# Side-chain substitutions in a minibinder against guanylate kinase

The target is guanylate kinase from a Bacteroidota bacterium, an enzyme that phosphorylates GMP to GDP. The site lies in its C-terminal half, where helices and neighboring strands present a mixture of hydrophobic and charged side chains.

Target sequence: MKALLLTGPSGSGKTTIAHLLLQEYPQFVFSVSATTRPPRPNEVPGKDYYFLTEAEFDQELEQGGFVEWERLYSGYRYGTLHRELERIRASGRIPLFVKDVKGTLTLQKKLDEGAVSVFVLPPSIQVLRERLLARAPEPPADLEERLARAAFEIQLAPEFSFLLYNDELDKALRRLRPLIERHFL

The starting binder has 65 residues in three helices: GLEEKLEDLEERLGNLKSKKKIVKAARKKYSESEYEFRYGNLEELIEEAIEFIKEAIAAIRRENQ

A model of the two together, with the target as the first chain:
Amino acid sequence: MKALLLTGPSGSGKTTIAHLLLQEYPQFVFSVSATTRPPRPNEVPGKDYYFLTEAEFDQELEQGGFVEWERLYSGYRYGTLHRELERIRASGRIPLFVKDVKGTLTLQKKLDEGAVSVFVLPPSIQVLRERLLARAPEPPADLEERLARAAFEIQLAPEFSFLLYNDELDKALRRLRPLIERHFL
Amino acid sequence: GLEEKLEDLEERLGNLKSKKKIVKAARKKYSESEYEFRYGNLEELIEEAIEFIKEAIAAIRRENQ
Repeated sequence: MKALLLTGPSGSGKTTIAHLLLQEYPQFVFSVSATTRPPRPNEVPGKDYYFLTEAEFDQELEQGGFVEWERLYSGYRYGTLHRELERIRASGRIPLFVKDVKGTLTLQKKLDEGAVSVFVLPPSIQVLRERLLARAPEPPADLEERLARAAFEIQLAPEFSFLLYNDELDKALRRLRPLIERHFL
Repeated sequence: GLEEKLEDLEERLGNLKSKKKIVKAARKKYSESEYEFRYGNLEELIEEAIEFIKEAIAAIRRENQ
């Protein structure tokens, strides 16, 4: 089963690109990750995430239920369940993953030749700053740490199958469509 | 602590500089359009990341003098 993996630093635009791809290409279905993070008010269990308790996450780990998992900088755990990939495969559609850089490296290795990954490049570090500041009325307390992490993650871009320059959304999508058609369709 | 942060940032800086050389050298192997397709703006981003990490290191050192 061939999968499309989208990654990039926080603020790169990967989630927006993923949503547009899902609208344009009905062959793709969003792969729902499991997390120990509590749901936010606008999130729907089973659609945005499988929201697990710490005990439920541990149970899945013990039973070998994860393809990959990782504890992120927040302290919360995230992972890809085997049964999620099985559900998508049974539908005859192609899984689309949207994950952090570290989690995508791990998933790519586990899926091996079954993964096509795209690292979404922001136009600049300054644009990342602007996008992170725009997400909320107040700057995040950890803004500098997020930017330093993003700055380091950029050098990991060549570890992925393809690089996608996201200067303008429409231009980024025009660059991405031939890649999708060539490798998945 | 601060010493651990500085060591981590210096390691990141070294990795970024090493990667920049690799990405820059690849420019000589491809046409402009092929390089843009394979690498996008990555060289420019790595250079910006280097300057960002250098300033983070400098800021920590100024605050602890």

Every structure here is computed, and every outcome comes from comparing predicted interfaces rather than from measurement. Each variant is built on and compared with the reference, the best design so far.

## 1. K19F, I22T, E48D and F52E

In the starting binder, K19 lies against target Q155 and forms a salt bridge with E159, while I22 has no regular contact. E48 rests on target S124 and I125 and hydrogen-bonds to the backbone of I125 and Q126. F52 covers target L147 and A148.

Assuming the binder acquires these substitutions, the complex is predicted to be far less stable. No reliable binding mode emerges. Losing a salt bridge, shortening a hydrogen-bonding side chain and putting charge on a hydrophobic patch could all contribute.

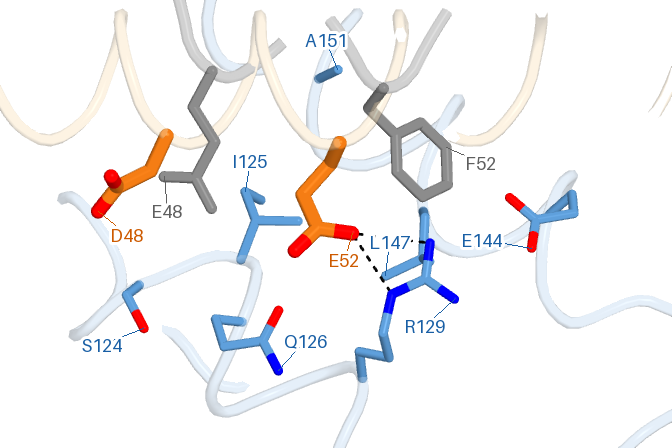
F52E and E48D near target S124, I125, Q126 and L147, with old side chains in gray, new ones in orange and target residues in blue. These views use one predicted model apiece and draw its polar contacts as dashes; the description keeps to bonds found in a majority of the models.

## 2. A49F and A56F

Both positions are on binder helix 3. A49 touches target A151, and A56 has no lasting contact.

If you make both substitutions, predicted binding goes up, and this variant becomes the reference. F49 reaches target I125, A150, A151 and I154, while F56 lies over E144, E145 and A148. Binder K5 gains a salt bridge to target E145 and F52 reaches E144, although L16, L42 and L45 each give up some packing. The rings probably fill space that alanine leaves empty, but their separate contributions are unknown.

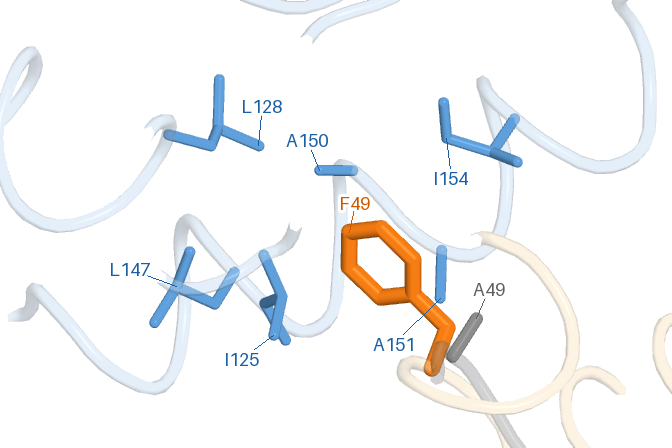
A49F among target I125, L128, L147, A150, A151 and I154.

## 3. E36K and F52E

E36, on binder helix 2, makes no consistent contact. F52 now sits against target I125, E144, L147 and A148.

If we introduce this pair, we expect much looser binding. The binder has no dependable placement. F52E is the likelier cause, since it puts a carboxylate beside hydrophobic residues and the like charge of target E144, but E36K is not excluded.

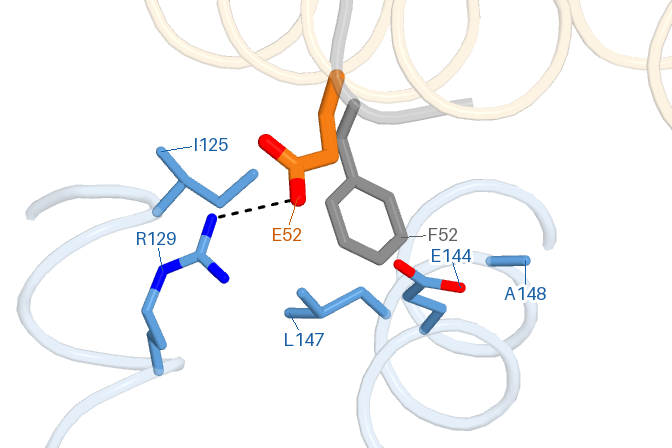
F52E beside target I125, R129, E144, L147 and A148.

## 4. F52E and F56V

These binder rings lie a helical turn apart, F52 by target I125 and L147, F56 by E145, and both against E144 and A148.

Together, the substitutions are expected to lower affinity sharply, and the binding mode becomes uncertain. Glutamate again replaces a hydrophobic contact, and valine has less reach than phenylalanine. The reference keeps both rings.

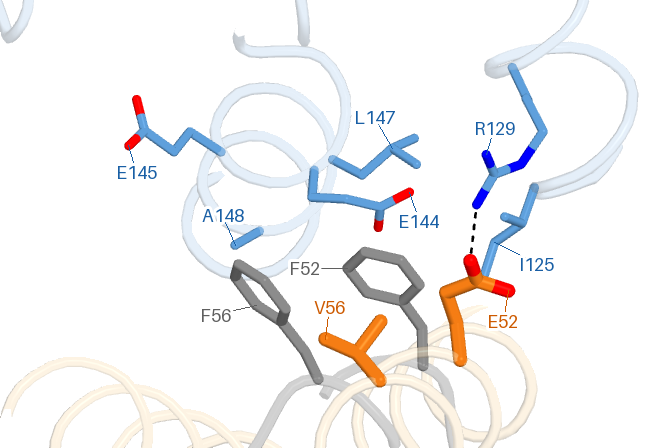
F52E and F56V facing target I125, E144, E145, L147 and A148.

## 5. L16V, Y39F, N41L and F49L

Binder L16 grazes target A151 and Q155, and Y39 brushes L121 and L163. N41 hydrogen-bonds to the backbone of target P122 and P123 and leans on Y165. F49 fills the space among target I125, A150, A151 and I154.

This set leaves the binder's predicted hold far looser, with no trustworthy placement. Leucine cannot make the side-chain hydrogen bonds of N41, which may matter. The smaller residue at 49 seems insufficient as an explanation, since the starting design docks with alanine there.

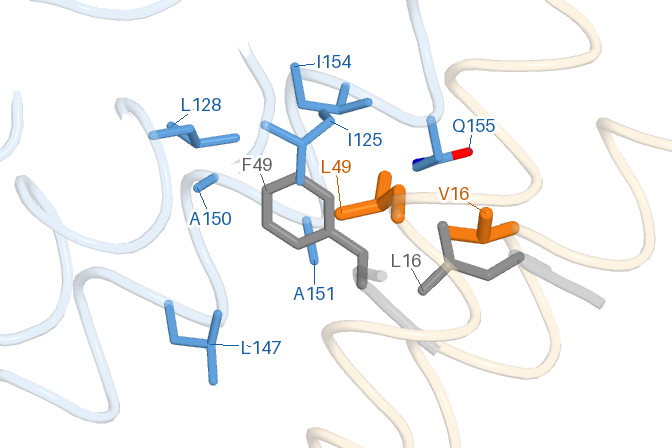
F49L and L16V near target I125, A150, A151, I154 and Q155.

## 6. K5E

K5, early in binder helix 1, forms a salt bridge with target E145.

Assuming the binder acquires K5E, the modelled complex is less stable. E5 sits close to target E145, so an attraction probably turns into a repulsion. The reference retains lysine.

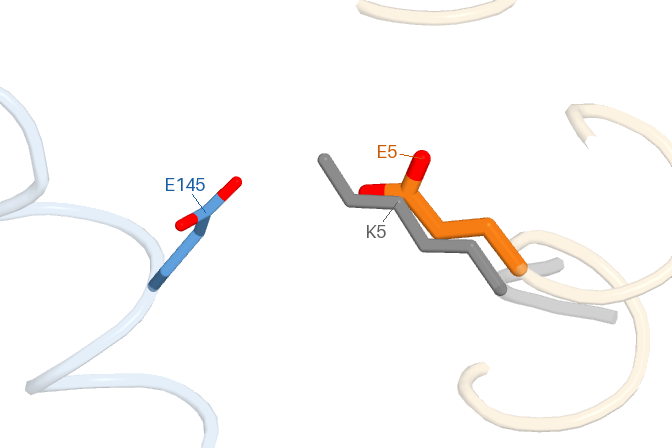
K5E next to target E145.

## 7. K19V, L45A, F52W and F56Y

Binder K19 contacts target Q155 and P158 and pairs with E159. L45 lies on target P122, S124 and I154. F52 and F56 cover the target surface around E144 and A148.

If you make these four substitutions, predicted binding goes down steeply, and no clear docking arrangement remains. Valine cannot keep the salt bridge, and alanine removes much of the hydrophobic surface at 45. The larger aromatics might also crowd each other, but these effects cannot be separated here.

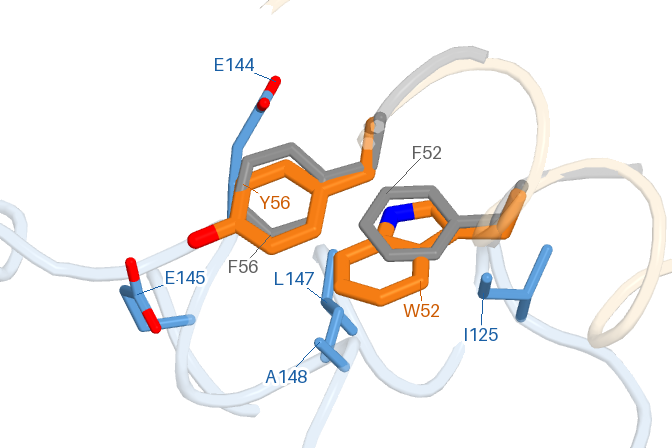
F52W and F56Y, laid onto the earlier design's pose, near target I125, E144, E145, L147 and A148.

## 8. F52W

Binder F52 contacts target I125, E144, L147 and A148.

If we introduce tryptophan alone, predicted binding stays about the same, and the reference is unchanged. W52 touches the same residues, while binder I53 and F56 lose contact with target A148. The patch appears to accept either aromatic without rewarding extra bulk. F52W alone therefore does not explain variant 7.

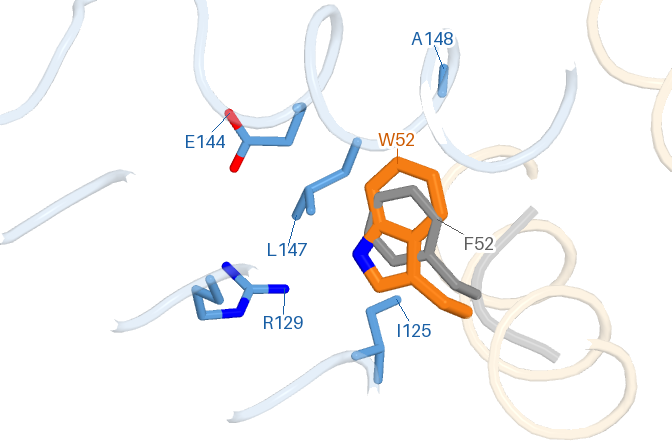
F52W against target I125, E144, L147 and A148.

## 9. L42N and E48D

Binder L42 nestles among target L121, A157, P158 and L163. E48 lies along target S124 and I125 and hydrogen-bonds to the I125 backbone.

The pair is expected to lower affinity greatly, and the prediction settles on no reliable arrangement. Asparagine brings a polar amide into hydrophobic surroundings, and aspartate may be too short to reach the backbone. Either could be responsible.

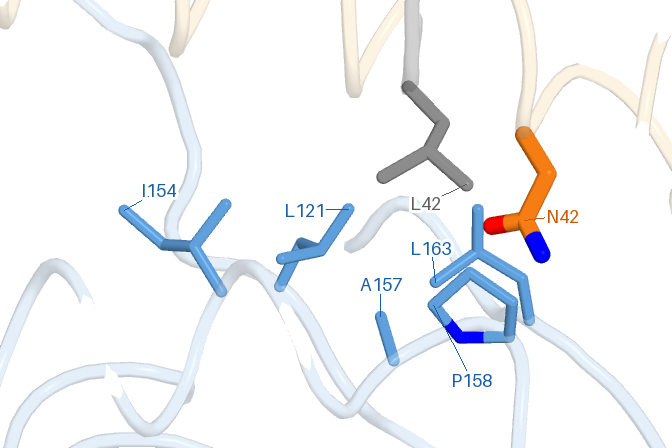
L42N among target L121, I154, A157, P158 and L163.

## 10. E48L and F49S

Binder E48 accepts a hydrogen bond from the backbone of target I125. Its neighbor F49 contacts that residue too, along with A150, A151 and I154.

These substitutions leave the predicted hold much looser, with the binder's position unresolved. Leucine has no side-chain acceptor and serine is small and polar, so the variant probably gives up a hydrogen bond and hydrophobic packing together.

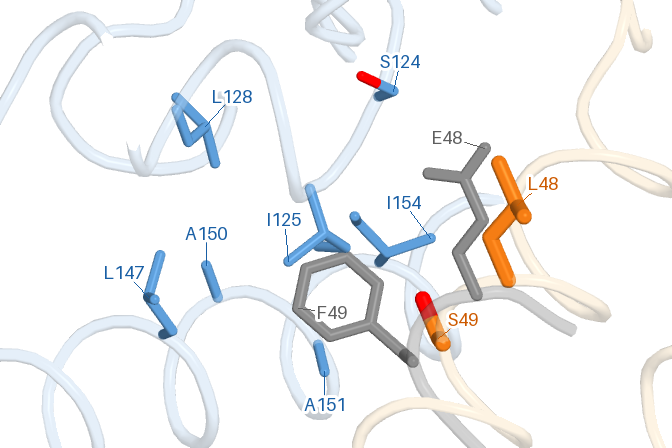
F49S and E48L near target S124, I125, A150, A151 and I154.

## 11. R12W

R12, on binder helix 1, hydrogen-bonds to the backbone of target A148.

Assuming the binder acquires R12W, the complex is predicted to be far more stable, and this variant becomes the reference. W12 lies against target A148, R149 and F152. The broad indole probably buries more surface than arginine and avoids placing positive charge near R149.

Contacts also rearrange farther away. Binder L16 regains target Q155, F37 meets F162, and Y39 forms a backbone hydrogen bond with Y165. Binder N41 and L45 lose contact with target P122, and L42 with A157.

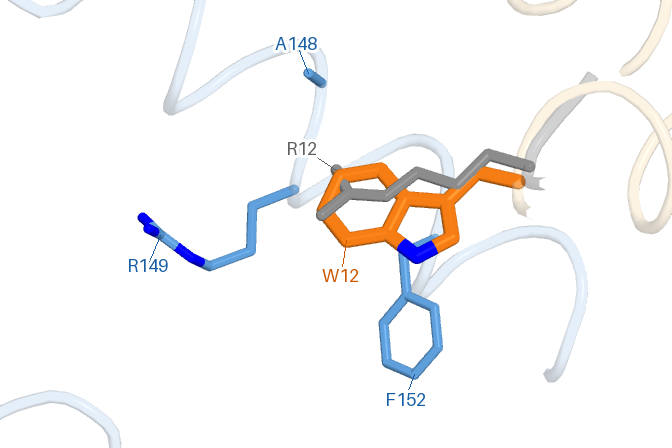
R12W against target A148, R149 and F152.

## 12. R38A, Y39R, L42N and L45H

Binder R38 only skims target L163, while Y39 and L42 make backbone hydrogen bonds with Y165. L42 also contacts target P158 and L163, and L45 lies on L121, S124 and I154.

If you make all four substitutions, predicted binding goes down sharply. The binder adopts a different pose, in which A38 touches target F162 and R39, N42 and H45 have no stable contacts. Polar replacements for the leucines plausibly suit this hydrophobic surface poorly, though Y39R may contribute too.

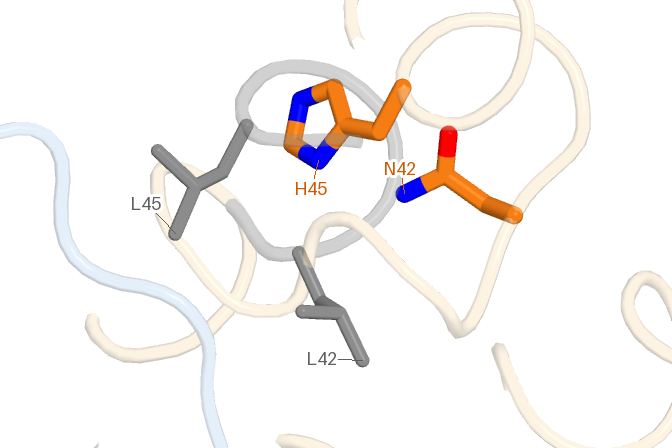
L45H and L42N, with the old binder laid onto the new pose and no target residue close enough to draw.

## 13. L16F

L16, on binder helix 1, sits against target A151 and Q155.

If we introduce L16F, we expect far looser binding. No convincing pose is found. This single substitution keeps the position hydrophobic, so size or shape is the likely problem: a rigid ring may not fit against the target or between the binder's own helices.

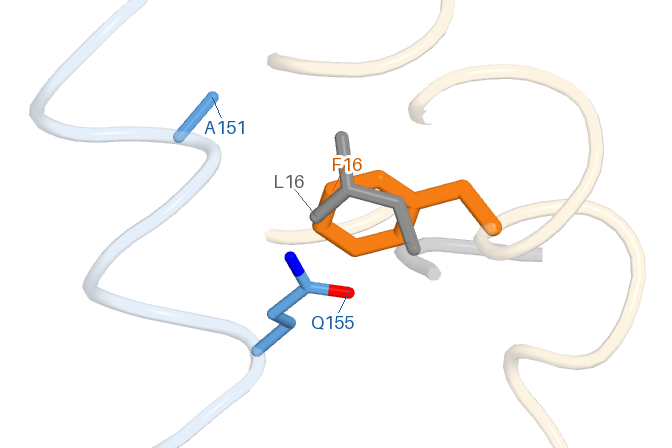
L16F beside target A151 and Q155.

## 14. N15F, L16F, F37V and F52Q

Binder N15 touches target Q155, and L16 touches A151 and Q155. F37 rests on target F162, while F52 covers I125, E144, L147 and A148.

This combination is expected to lower affinity severely, again without a dependable pose. L16F does as much alone, so the result says little about the other substitutions.

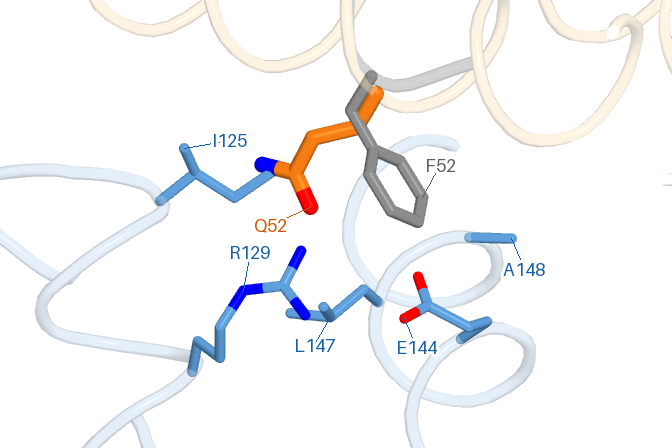
F52Q, laid onto the earlier design's pose, near target I125, E144, L147 and A148.

## 15. Y39R and I46M

Binder Y39 has a backbone hydrogen bond with target Y165, and I46 makes glancing contact with I154.

The pair leaves the modelled hold far looser. The pose shifts, R39 has no persistent contact, and M46 only brushes target I154 and Q155. Binder K19 and L42 lose target P158, and L42 also loses L163. Both variants containing Y39R change pose, suggesting that tyrosine helps seat this end of the binder, although neither isolates it.

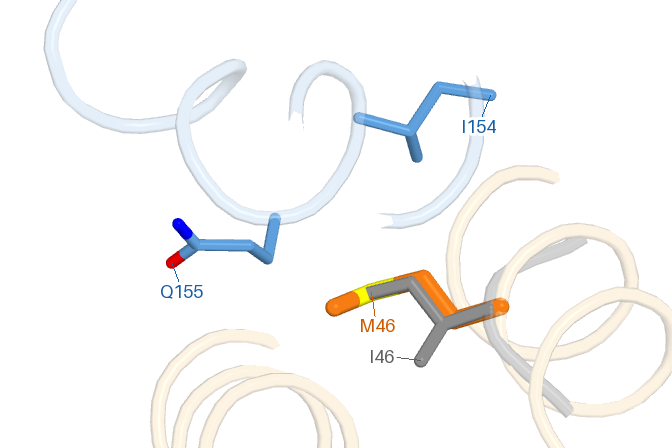
I46M near target I154 and Q155.

## 16. G1S, D8T, N15S and E43A

Binder G1, D8 and E43 have no regular target contacts. N15 lies against target Q155.

Assuming the binder acquires these substitutions, the complex is predicted to be more stable, and this variant becomes the reference. S15 lightly touches target F152 and Q155, while the other new residues remain without steady contacts. Binder L42 gains target L121, and F49 gains L128. Slightly different seating may help, but the contacts do not reveal which substitution is responsible.

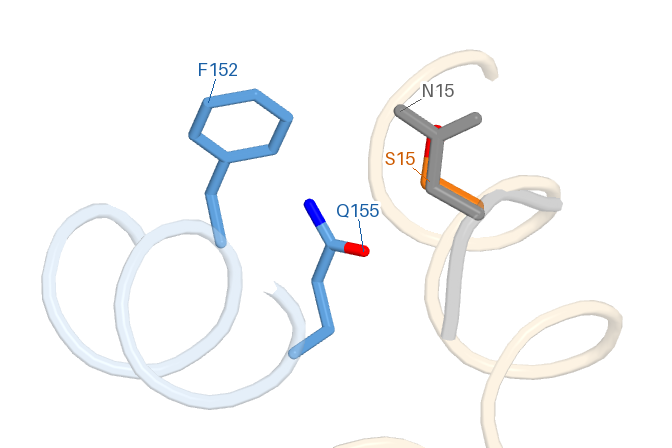
N15S near target F152 and Q155.

## What this target wants from a binder

Variant 16 is the best design overall, with a confidently modelled interface and far better predicted binding than the start. It carries G1S, D8T, R12W, N15S, E43A, A49F and A56F.

Final sequence: SLEEKLETLEEWLGSLKSKKKIVKAARKKYSESEYEFRYGNLAELIEEFIEFIKEFIAAIRRENQ

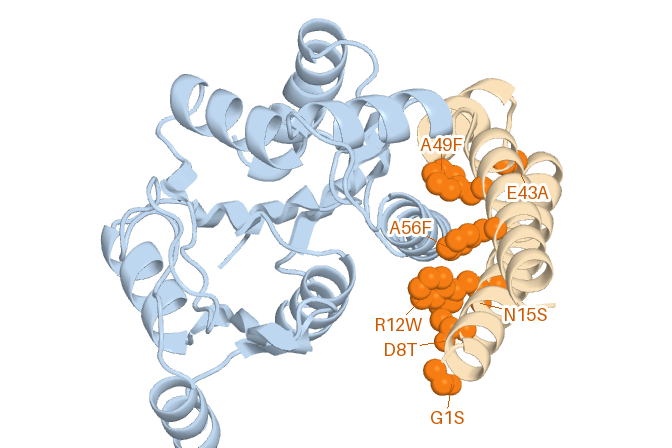
The final complex, with the target in pale blue, the binder in pale orange and side chains that differ from the start as orange spheres.

The predictions favor aromatic coverage of the target helix running from E144 to Q155. Tryptophan at binder position 12, against target A148, R149 and F152, gives the clearest single gain. On binder helix 3, phenylalanines at 49 and 56 are favored as a pair, and 52 accepts phenylalanine or tryptophan. Binder L42 and L45 extend the hydrophobic contact to target L121, I154, P158 and L163, while F37 meets F162 and L179.

Polar contacts complete the modelled interface. Binder K5 and K19 pair with target E145 and E159, E48 reaches the I125 backbone, and Y39, N41 and L42 make backbone hydrogen bonds with Y165. Of these, only K5 is tested alone.

The predictions argue directly against glutamate at binder position 5 and phenylalanine at 16, where leucine is preferred. They also discourage polar residues at 42, 45, 49 and 52, arginine at 39, and replacing E48 or K19, though that evidence comes only from combined substitutions.